The target is the thioredoxin domain of 5'-adenylylsulfate reductase-like 7 from Arabidopsis thaliana.

Target sequence: SVIEQKCPRSLYPSPPIEVDGDLLDKLMDANHGNAYISILFYTSRCPFSRAVRPKFDVLSSMFPHITHLIVEQSQALPSVFSRYGIHSLPSILMVNQTMKMRYHGPKDLASLIQFYKETTG

Starting minibinder sequence: SLEELWKAYEESQKEVDKLWEEIYKLIEEIKELLEEKGLGPDSPLGKKLKKIRYDLEQVVPRNFGNPYGMPEYIEQIKEGIEKLKKLKKELQ

The predicted pose of the binder on its target:
């Protein structure tokens, strides 16, 4: 960003928010509207997970109306991953009050953008 | 190559998700059958379901982020599915 102090936050993309399992649960419990939340579950120990992280940052800047959360494997108990239906890493989950959609496709940016458009309309 | 490994890993992730969908479906079917027979979660067959679920849940974190371990992980999930199918048959 050029000058964050001089511009409203809405003129700059919201960066992804790194959360632990407890904060993730609190944010998901507090989500009452139609707003979408995109969640990257990843591990810093896996090069495939690390390769997705910069693409997730780009998605956050391109879709600032979607809240982007990141959960690193060591920051949450295994039961958290099970509760959100995550059985391998990296995984991206798109949710709102009524919908939960795991991404299963290629992890290139163009494919991820299409997933966002298809799921959030 | 790394690209080939990455592509194989993505295909394995799809298979894992498909197998877990089957697991959840079997668990719900078994719960329905237990209820039909008036068997609670602490009955012998209810405890058997709990044990199978627990064992499968323990496999998941061991395999996070390990692309070379995906064939073994998939085999472990399939073994759990076979246990669930056997339990379902016992209730039918």
């Amino acid at each position: 960003s050029v000058i964050e102090q001089k511009c409203p936050r809405s003129l700059y993309p919201s960066p992804p928010i790194e959360v632990d399992g407890d904060l993730l649960d609190k944010l998901m419990d507090a989500n009452h509207g139609n707003a979408y939340i995109s969640i990257l579950f990843y591990t810093s120990r896996c090069p495939f997970s690390r390769a997705v992280r910069p693409k997730f940052d780009v998605l956050s800047s391109m879709f600032p109306h979607i809240t982007h959360l990141i959960v690193e494997q060591s920051q949450a108990l295994p039961s958290v991953f099970s509760r959100y239906g995550i059985h391998s890493l990296p995984s991206i989950l798109m949710v709102n009050q009524t919908m939960k959609m795991r991404y299963h496709g290629p992890k290139d940016l163009a494919s991820l953008i299409q997933f966002y458009k298809e799921t959030t309309g | 190559s790394l690209e080939e490994l990455w592509k194989a890993y993505e295909e394995s992730q799809k298979e894992v998700d498909k197998l877990w969908e089957e697991i959840y479906k079997l668990i719900e079917e078994i719960k329905e059958l237990l209820e039909e027979k008036g068997l609670g979660p602490d009955s012998p067959l209810g405890k058997k379901l709990k044990k199978i679920r627990y064992d499968l849940e323990q496999v998941v974190p061991r395999n996070f982020g390990n692309p070379y371990g995906m064939p073994e992980y998939i085999e472990q999930i399939k073994e759990g599915i076979e246990k669930l199918k056997k339990l379902k048959k016992e209730l039918q």

All structures here are computed, and every effect on binding is a prediction that no experiment has checked.

What happens with Asp17→Leu, in the binder's first helix?

Prediction: The mutation is harmful relative to the parent, meaning the best design so far, which for now is the starting sequence. Asp17 rests against the target's His104 and hydrogen-bonds to it. Leucine's side chain cannot make that bond, a plausible cause, although the mutant has no reliable binding pose to inspect.

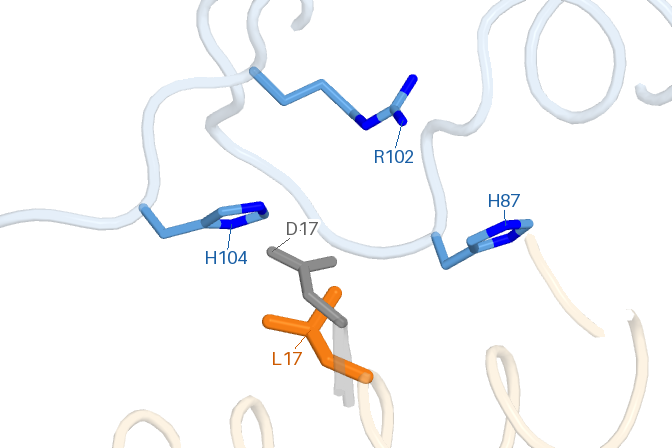
Asp17→Leu near target His87, Arg102 and His104, with the old side chain in gray, the new one in orange and target residues in blue. The close-ups each come from a single predicted structure, whose polar contacts are dashed; the text goes by what most predictions agree on, which may be fewer bonds.

How does Leu5→Phe, near the start of the same helix, fare?

Prediction: The modelled interface deteriorates. Leu5 only grazes the target's Phe48. A second aromatic ring could in principle stack there, but the mutant cannot be placed on the target with confidence, and so light a contact does little to explain why.

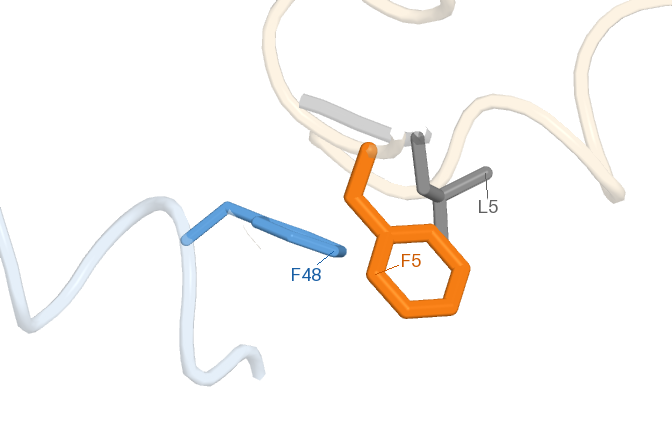
Leu5→Phe beside target Phe48.

What does Tyr9→Arg do, one turn further along?

Prediction: It is harmful. Tyr9 lies against the target's Phe48 and hydrogen-bonds to the backbone of target Leu89. The mutant's binding mode is uncertain, but a flexible, charged chain is probably a poor substitute for a ring that both packs and positions a hydroxyl group.

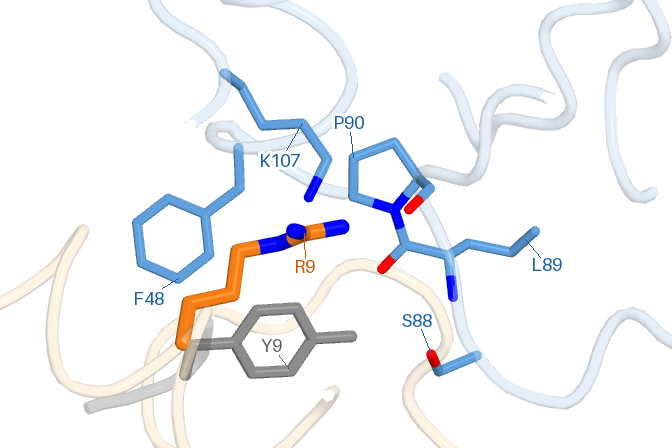
Tyr9→Arg, laid onto the parent's pose, with target Phe48, Ser88, Leu89, Pro90 and Lys107.

Back at binder position 17, what comes of Asp17→Gln?

Prediction: The modelled interface deteriorates, and no dependable pose emerges. Glutamine can form hydrogen bonds, yet it does not stand in for the aspartate that meets target His104. Taken with the leucine mutant, this suggests that the negative charge or the precise shape of aspartate matters.

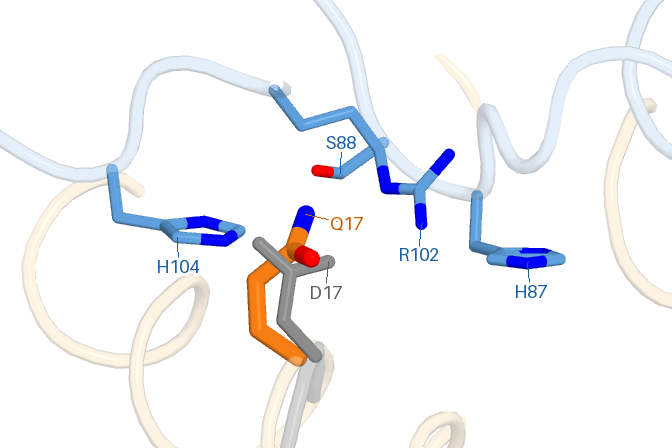
Asp17→Gln with target His87, Ser88, Arg102 and His104.

What if the first helix carries Trp20→Thr?

Prediction: This is very harmful. The broad ring system of Trp20 sits against His87, in a loop of the target. Threonine offers far less surface, and its branched side chain is less comfortable in a helix. Either could contribute, but the mutant's placement is too uncertain to tell.

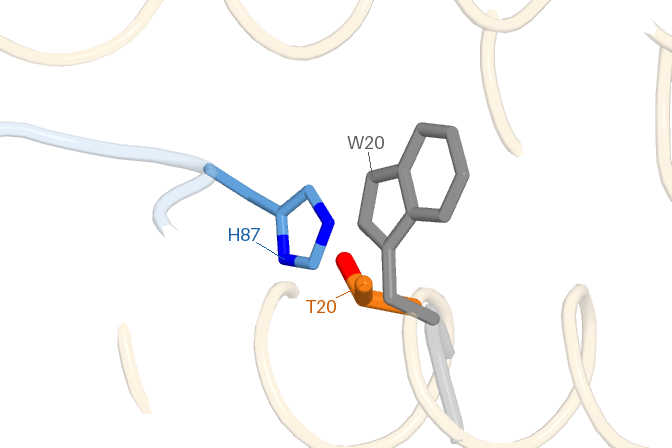
Trp20→Thr, laid onto the parent's pose, with target His87.

And the neighboring mutation, Glu21→Val?

Prediction: It is harmful, so the starting design remains the parent. Glu21 has no lasting contact with the target and the mutant has no trustworthy pose, leaving the result unexplained by contacts. Valine's weaker tendency to form a helix is one possibility.

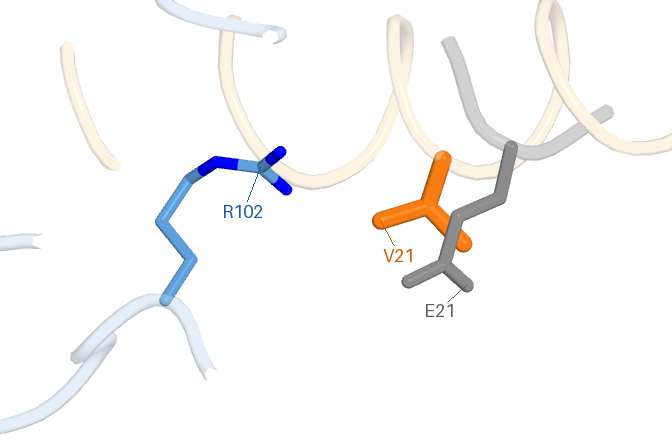
Glu21→Val with target Arg102.

Moving to the binder's second helix, what does Pro61→Tyr do?

Prediction: The modelled interface improves greatly, and this mutant becomes the parent. Proline touches only the target's Pro78. Tyrosine keeps that contact and spreads across target Gln73, Leu77 and Phe81. It also hydrogen-bonds to the backbones of Gln73 and Ala76, while its own backbone bonds to Gln73. A ring tipped with a hydroxyl seems well matched to this mix of nonpolar surface and exposed backbone, and removing proline may also ease the helix.

The surroundings shift too. Binder Glu57 settles against target Ser79 and Ser82, and binder Phe64 reaches target Ile86. Meanwhile, binder Tyr9 leaves target Phe48, and binder Gln13 loses its hydrogen bonds to target Pro90 and Lys107.

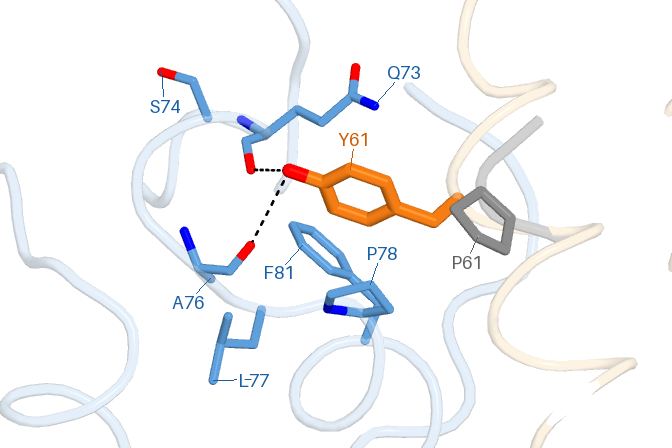
Pro61→Tyr among target Gln73, Ser74, Ala76, Leu77, Pro78 and Phe81.

With Tyr61 now in the binder, how does Trp20→Ser fare?

Prediction: The mutation is harmful. Serine still touches target His87, but presumably covers much less of it. Elsewhere, binder Tyr9 and Tyr73 lose their hydrogen bonds to the target backbone at Leu89 and His87, respectively. New contacts, including a bond from binder Asp17 to target Ser88, apparently do not compensate.

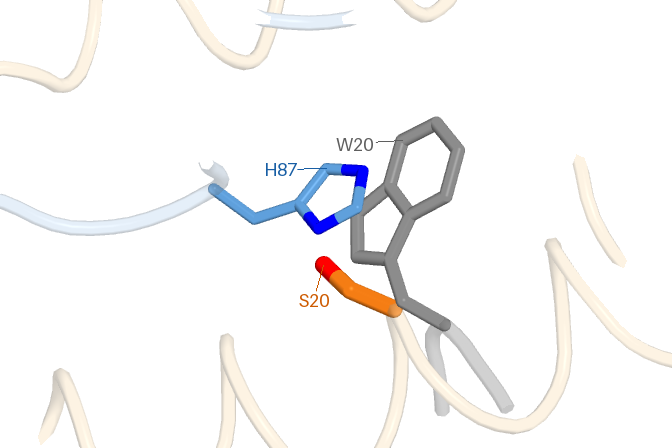
Trp20→Ser beside target His87.

What is the effect of Tyr61→Lys in the second helix?

Prediction: The modelled interface deteriorates sharply. Lysine just brushes target Pro78, giving up the tyrosine's hydrogen bonds and its packing on Gln73, Leu77 and Phe81. Binder Glu57 also loses hold of target Ser79 and Ser82. The first helix picks up some contacts, but a long, flexible side chain appears unable to do the ring's job.

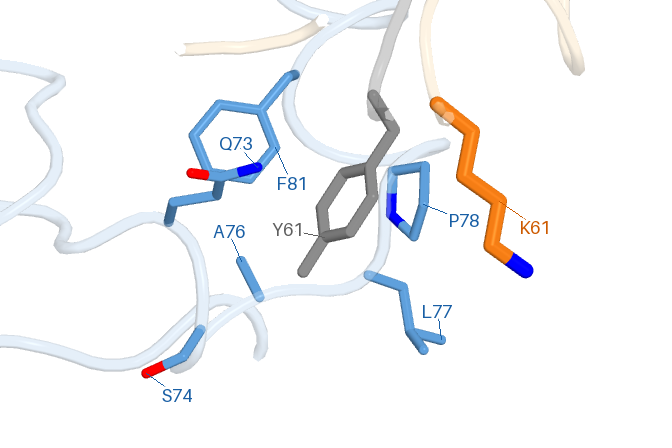
Tyr61→Lys with target Gln73, Ala76, Leu77, Pro78 and Phe81.

One turn earlier in that helix, what about Glu57→Asn?

Prediction: It is harmful. Glu57 lies against the target's Ser79 and Ser82 and hydrogen-bonds to the latter. The shorter asparagine keeps the bond but loses the packing, which suggests that a hydrogen bond alone is not enough here.

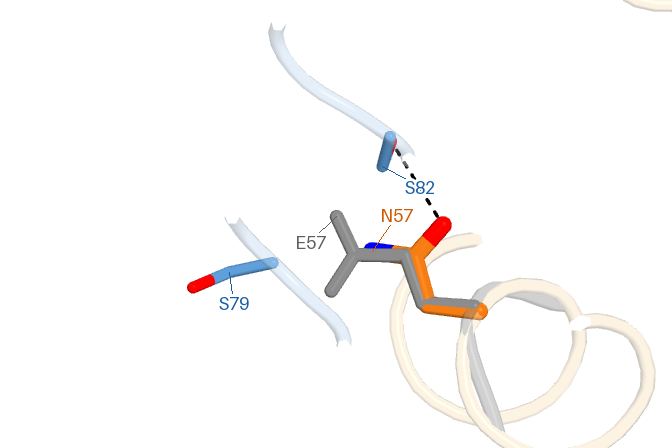
Glu57→Asn with target Ser79 and Ser82.

How does the charge reversal Glu57→Arg play out?

Prediction: The modelled interface deteriorates. Arginine reaches target Pro78, Ser79 and Ser82 but makes no hydrogen bond to Ser82. Binder Tyr61 slips off target Leu77, although binder Tyr9 regains target Phe48. Alongside the asparagine mutant, this hints that position 57 needs packing and a hydrogen bond together.

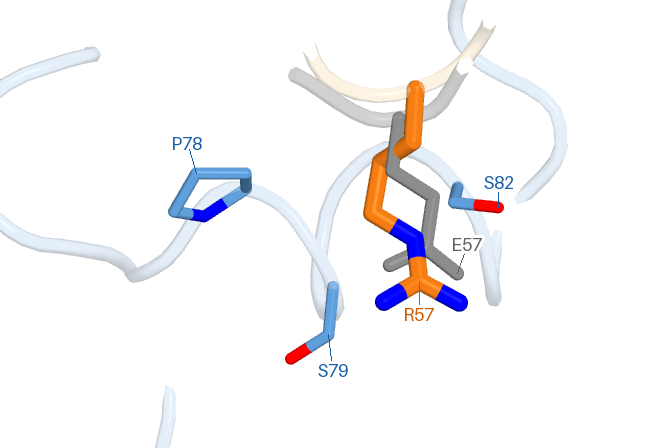
Glu57→Arg with target Pro78, Ser79 and Ser82.

What happens when binder position 61 takes an aliphatic side chain, in Tyr61→Leu?

Prediction: The change is very harmful. Like the original proline, leucine contacts only target Pro78. The hydrogen bonds to target Gln73 and Ala76 disappear, and binder Glu57 again parts from the target's serines. Since leucine suits helices well, tyrosine's advantage probably comes from its own contacts more than from the removal of proline.

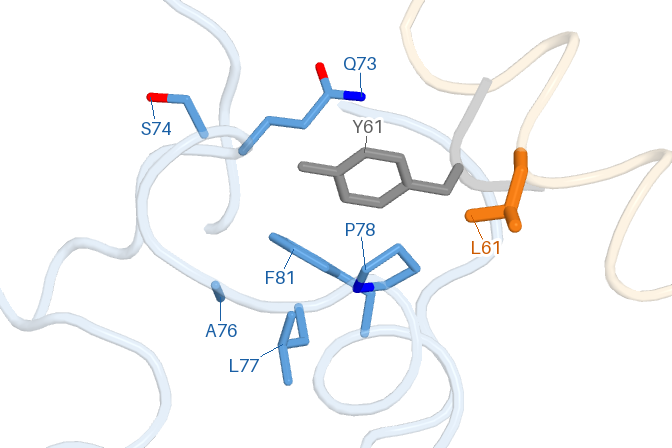
Tyr61→Leu with target Gln73, Ala76, Leu77, Pro78 and Phe81.

Returning to the first helix, what does Trp20→Phe bring?

Prediction: It is helpful, and Phe20 joins Tyr61 in the parent. Phenylalanine lies against target His87, as tryptophan does. The contacts do not explain the gain, as no new one appears and binder Tyr61 even loses its bond to the backbone of target Ala76. Given the threonine and serine results, an aromatic ring seems preferred here, and the smaller ring may simply fit more easily.

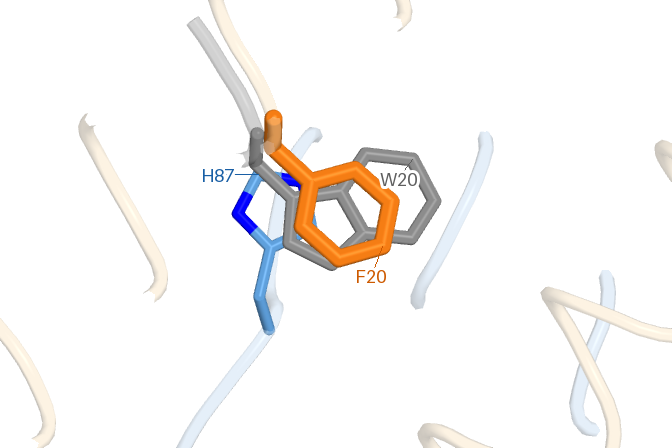
Trp20→Phe beside target His87.

In the loop after the binder's second helix, how does Phe64→Tyr fare?

Prediction: The modelled interface deteriorates severely. Both rings nestle among target Gln73, Phe81, Ile86, His87, Ser88 and Leu89, and tyrosine adds a hydrogen bond to the Ile86 backbone. However, the bond from this position's backbone to target Arg45 goes, as does binder Gln58's contact with target Pro78. These modest changes hardly account for so large an effect. Perhaps the hydroxyl crowds the site, or costs more to bury than its bond repays.

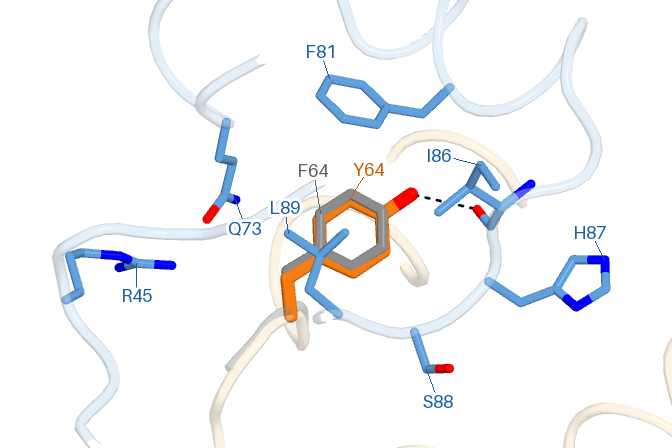
Phe64→Tyr among target Arg45, Gln73, Phe81, Ile86, His87, Ser88 and Leu89.

What comes of Glu57→Trp in the second helix?

Prediction: It is harmless but brings no clear gain, so the parent keeps Glu57. Tryptophan gives up target Ser79 and the bond to Ser82, lying instead across Phe81 and Ser82 and bonding to the backbone of Ile86. Along the first helix, binder Trp6 gains target Cys46 and Pro47, while the losses include binder Asp17's salt bridge to target Arg102. Like glutamate, tryptophan combines packing with a hydrogen bond, which may be why it holds level.

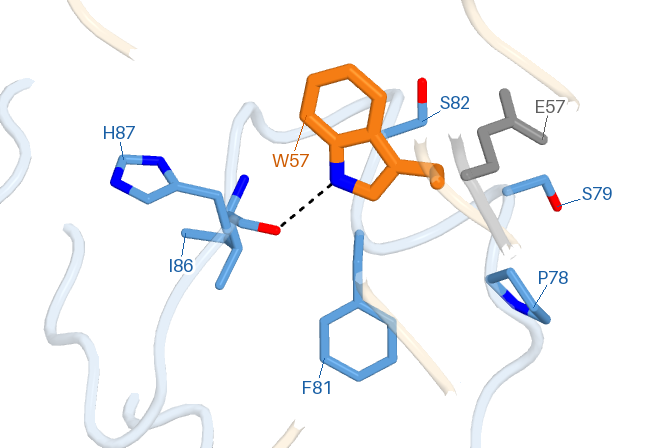
Glu57→Trp with target Pro78, Ser79, Phe81, Ser82, Ile86 and His87.

What does Trp6→Arg do, early in the first helix?

Prediction: The modelled interface improves, and Arg6 is carried forward. Arginine leans on target Phe48 just as tryptophan does, and Pro67, in the binder's third helix, gains a contact with target Cys46. Arginine can lie favorably against an aromatic ring, and its slimmer, flexible chain may let this end of the binder settle closer.

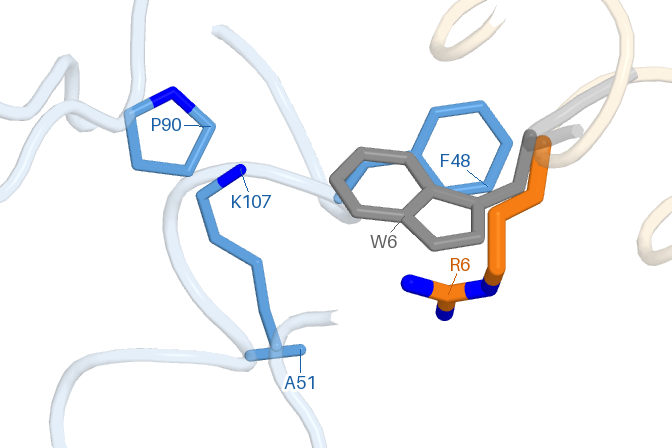
Trp6→Arg with target Phe48, Ala51, Pro90 and Lys107.

How does the binder's loop respond to Phe64→Leu?

Prediction: The mutation is harmless, leaving the modelled interface about level, and Phe64 stays. Leucine loses target Ile86 but retains Gln73, Phe81, His87, Ser88 and Leu89, and its backbone bonds to target Arg45. Binder Tyr61 also regains target Ala76 and Leu77. Set beside the tyrosine mutant, this suggests that the site favors a nonpolar side chain, with or without a ring.

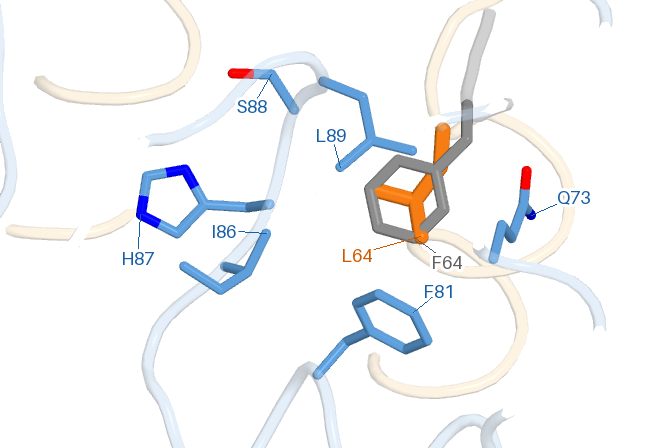
Phe64→Leu among target Gln73, Phe81, Ile86, His87, Ser88 and Leu89.

The best design overall combines Pro61→Tyr, Trp20→Phe and Trp6→Arg. Its interface is modelled with confidence and is predicted to be far better than that of the starting design.

Final sequence: SLEELRKAYEESQKEVDKLFEEIYKLIEEIKELLEEKGLGPDSPLGKKLKKIRYDLEQVVYRNFGNPYGMPEYIEQIKEGIEKLKKLKKELQ

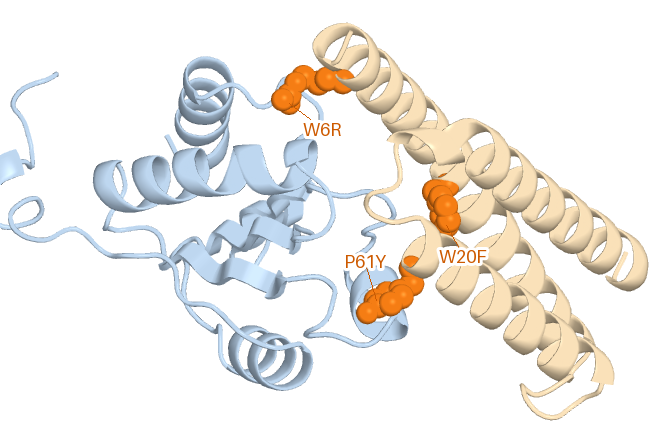
The whole final complex, with the target in pale blue, the binder in pale orange and the side chains that differ from the start as orange spheres.

So what does this target want from a binder? The predictions favor close packing around the target loop from Ile86 to Leu89, with support on either side. Binder Val16, Asp17, Phe20, Val60 and Phe64 gather around target His87, while binder Tyr73 bonds to its backbone. Position 20 does best with an aromatic ring, phenylalanine ahead of tryptophan, and position 64 with nonpolar phenylalanine or leucine. Position 17 favors aspartate, which in the final model hydrogen-bonds to target His87 and His104 and forms a salt bridge with Arg102.

On one side, the target patch of Gln73, Pro78 and Phe81 strongly favors tyrosine at binder position 61, where it both packs and bonds to the backbone. Nearby, position 57 accepts glutamate or tryptophan, each pairing surface contact with a hydrogen bond. On the other side, target Phe48 is covered by binder Leu2, Leu5, Arg6, Tyr9 and Pro67, with arginine preferred to tryptophan at position 6. Binder Tyr9 and Gln13 tie that helix to the backbone of target Leu89.

The predictions argue most strongly against lysine or leucine at binder position 61, tyrosine at 64 and threonine at 20. They also disfavor serine at 20, leucine or glutamine at 17, asparagine or arginine at 57, arginine at 9, phenylalanine at 5 and valine at 21, even though those last two positions start with little or no target contact.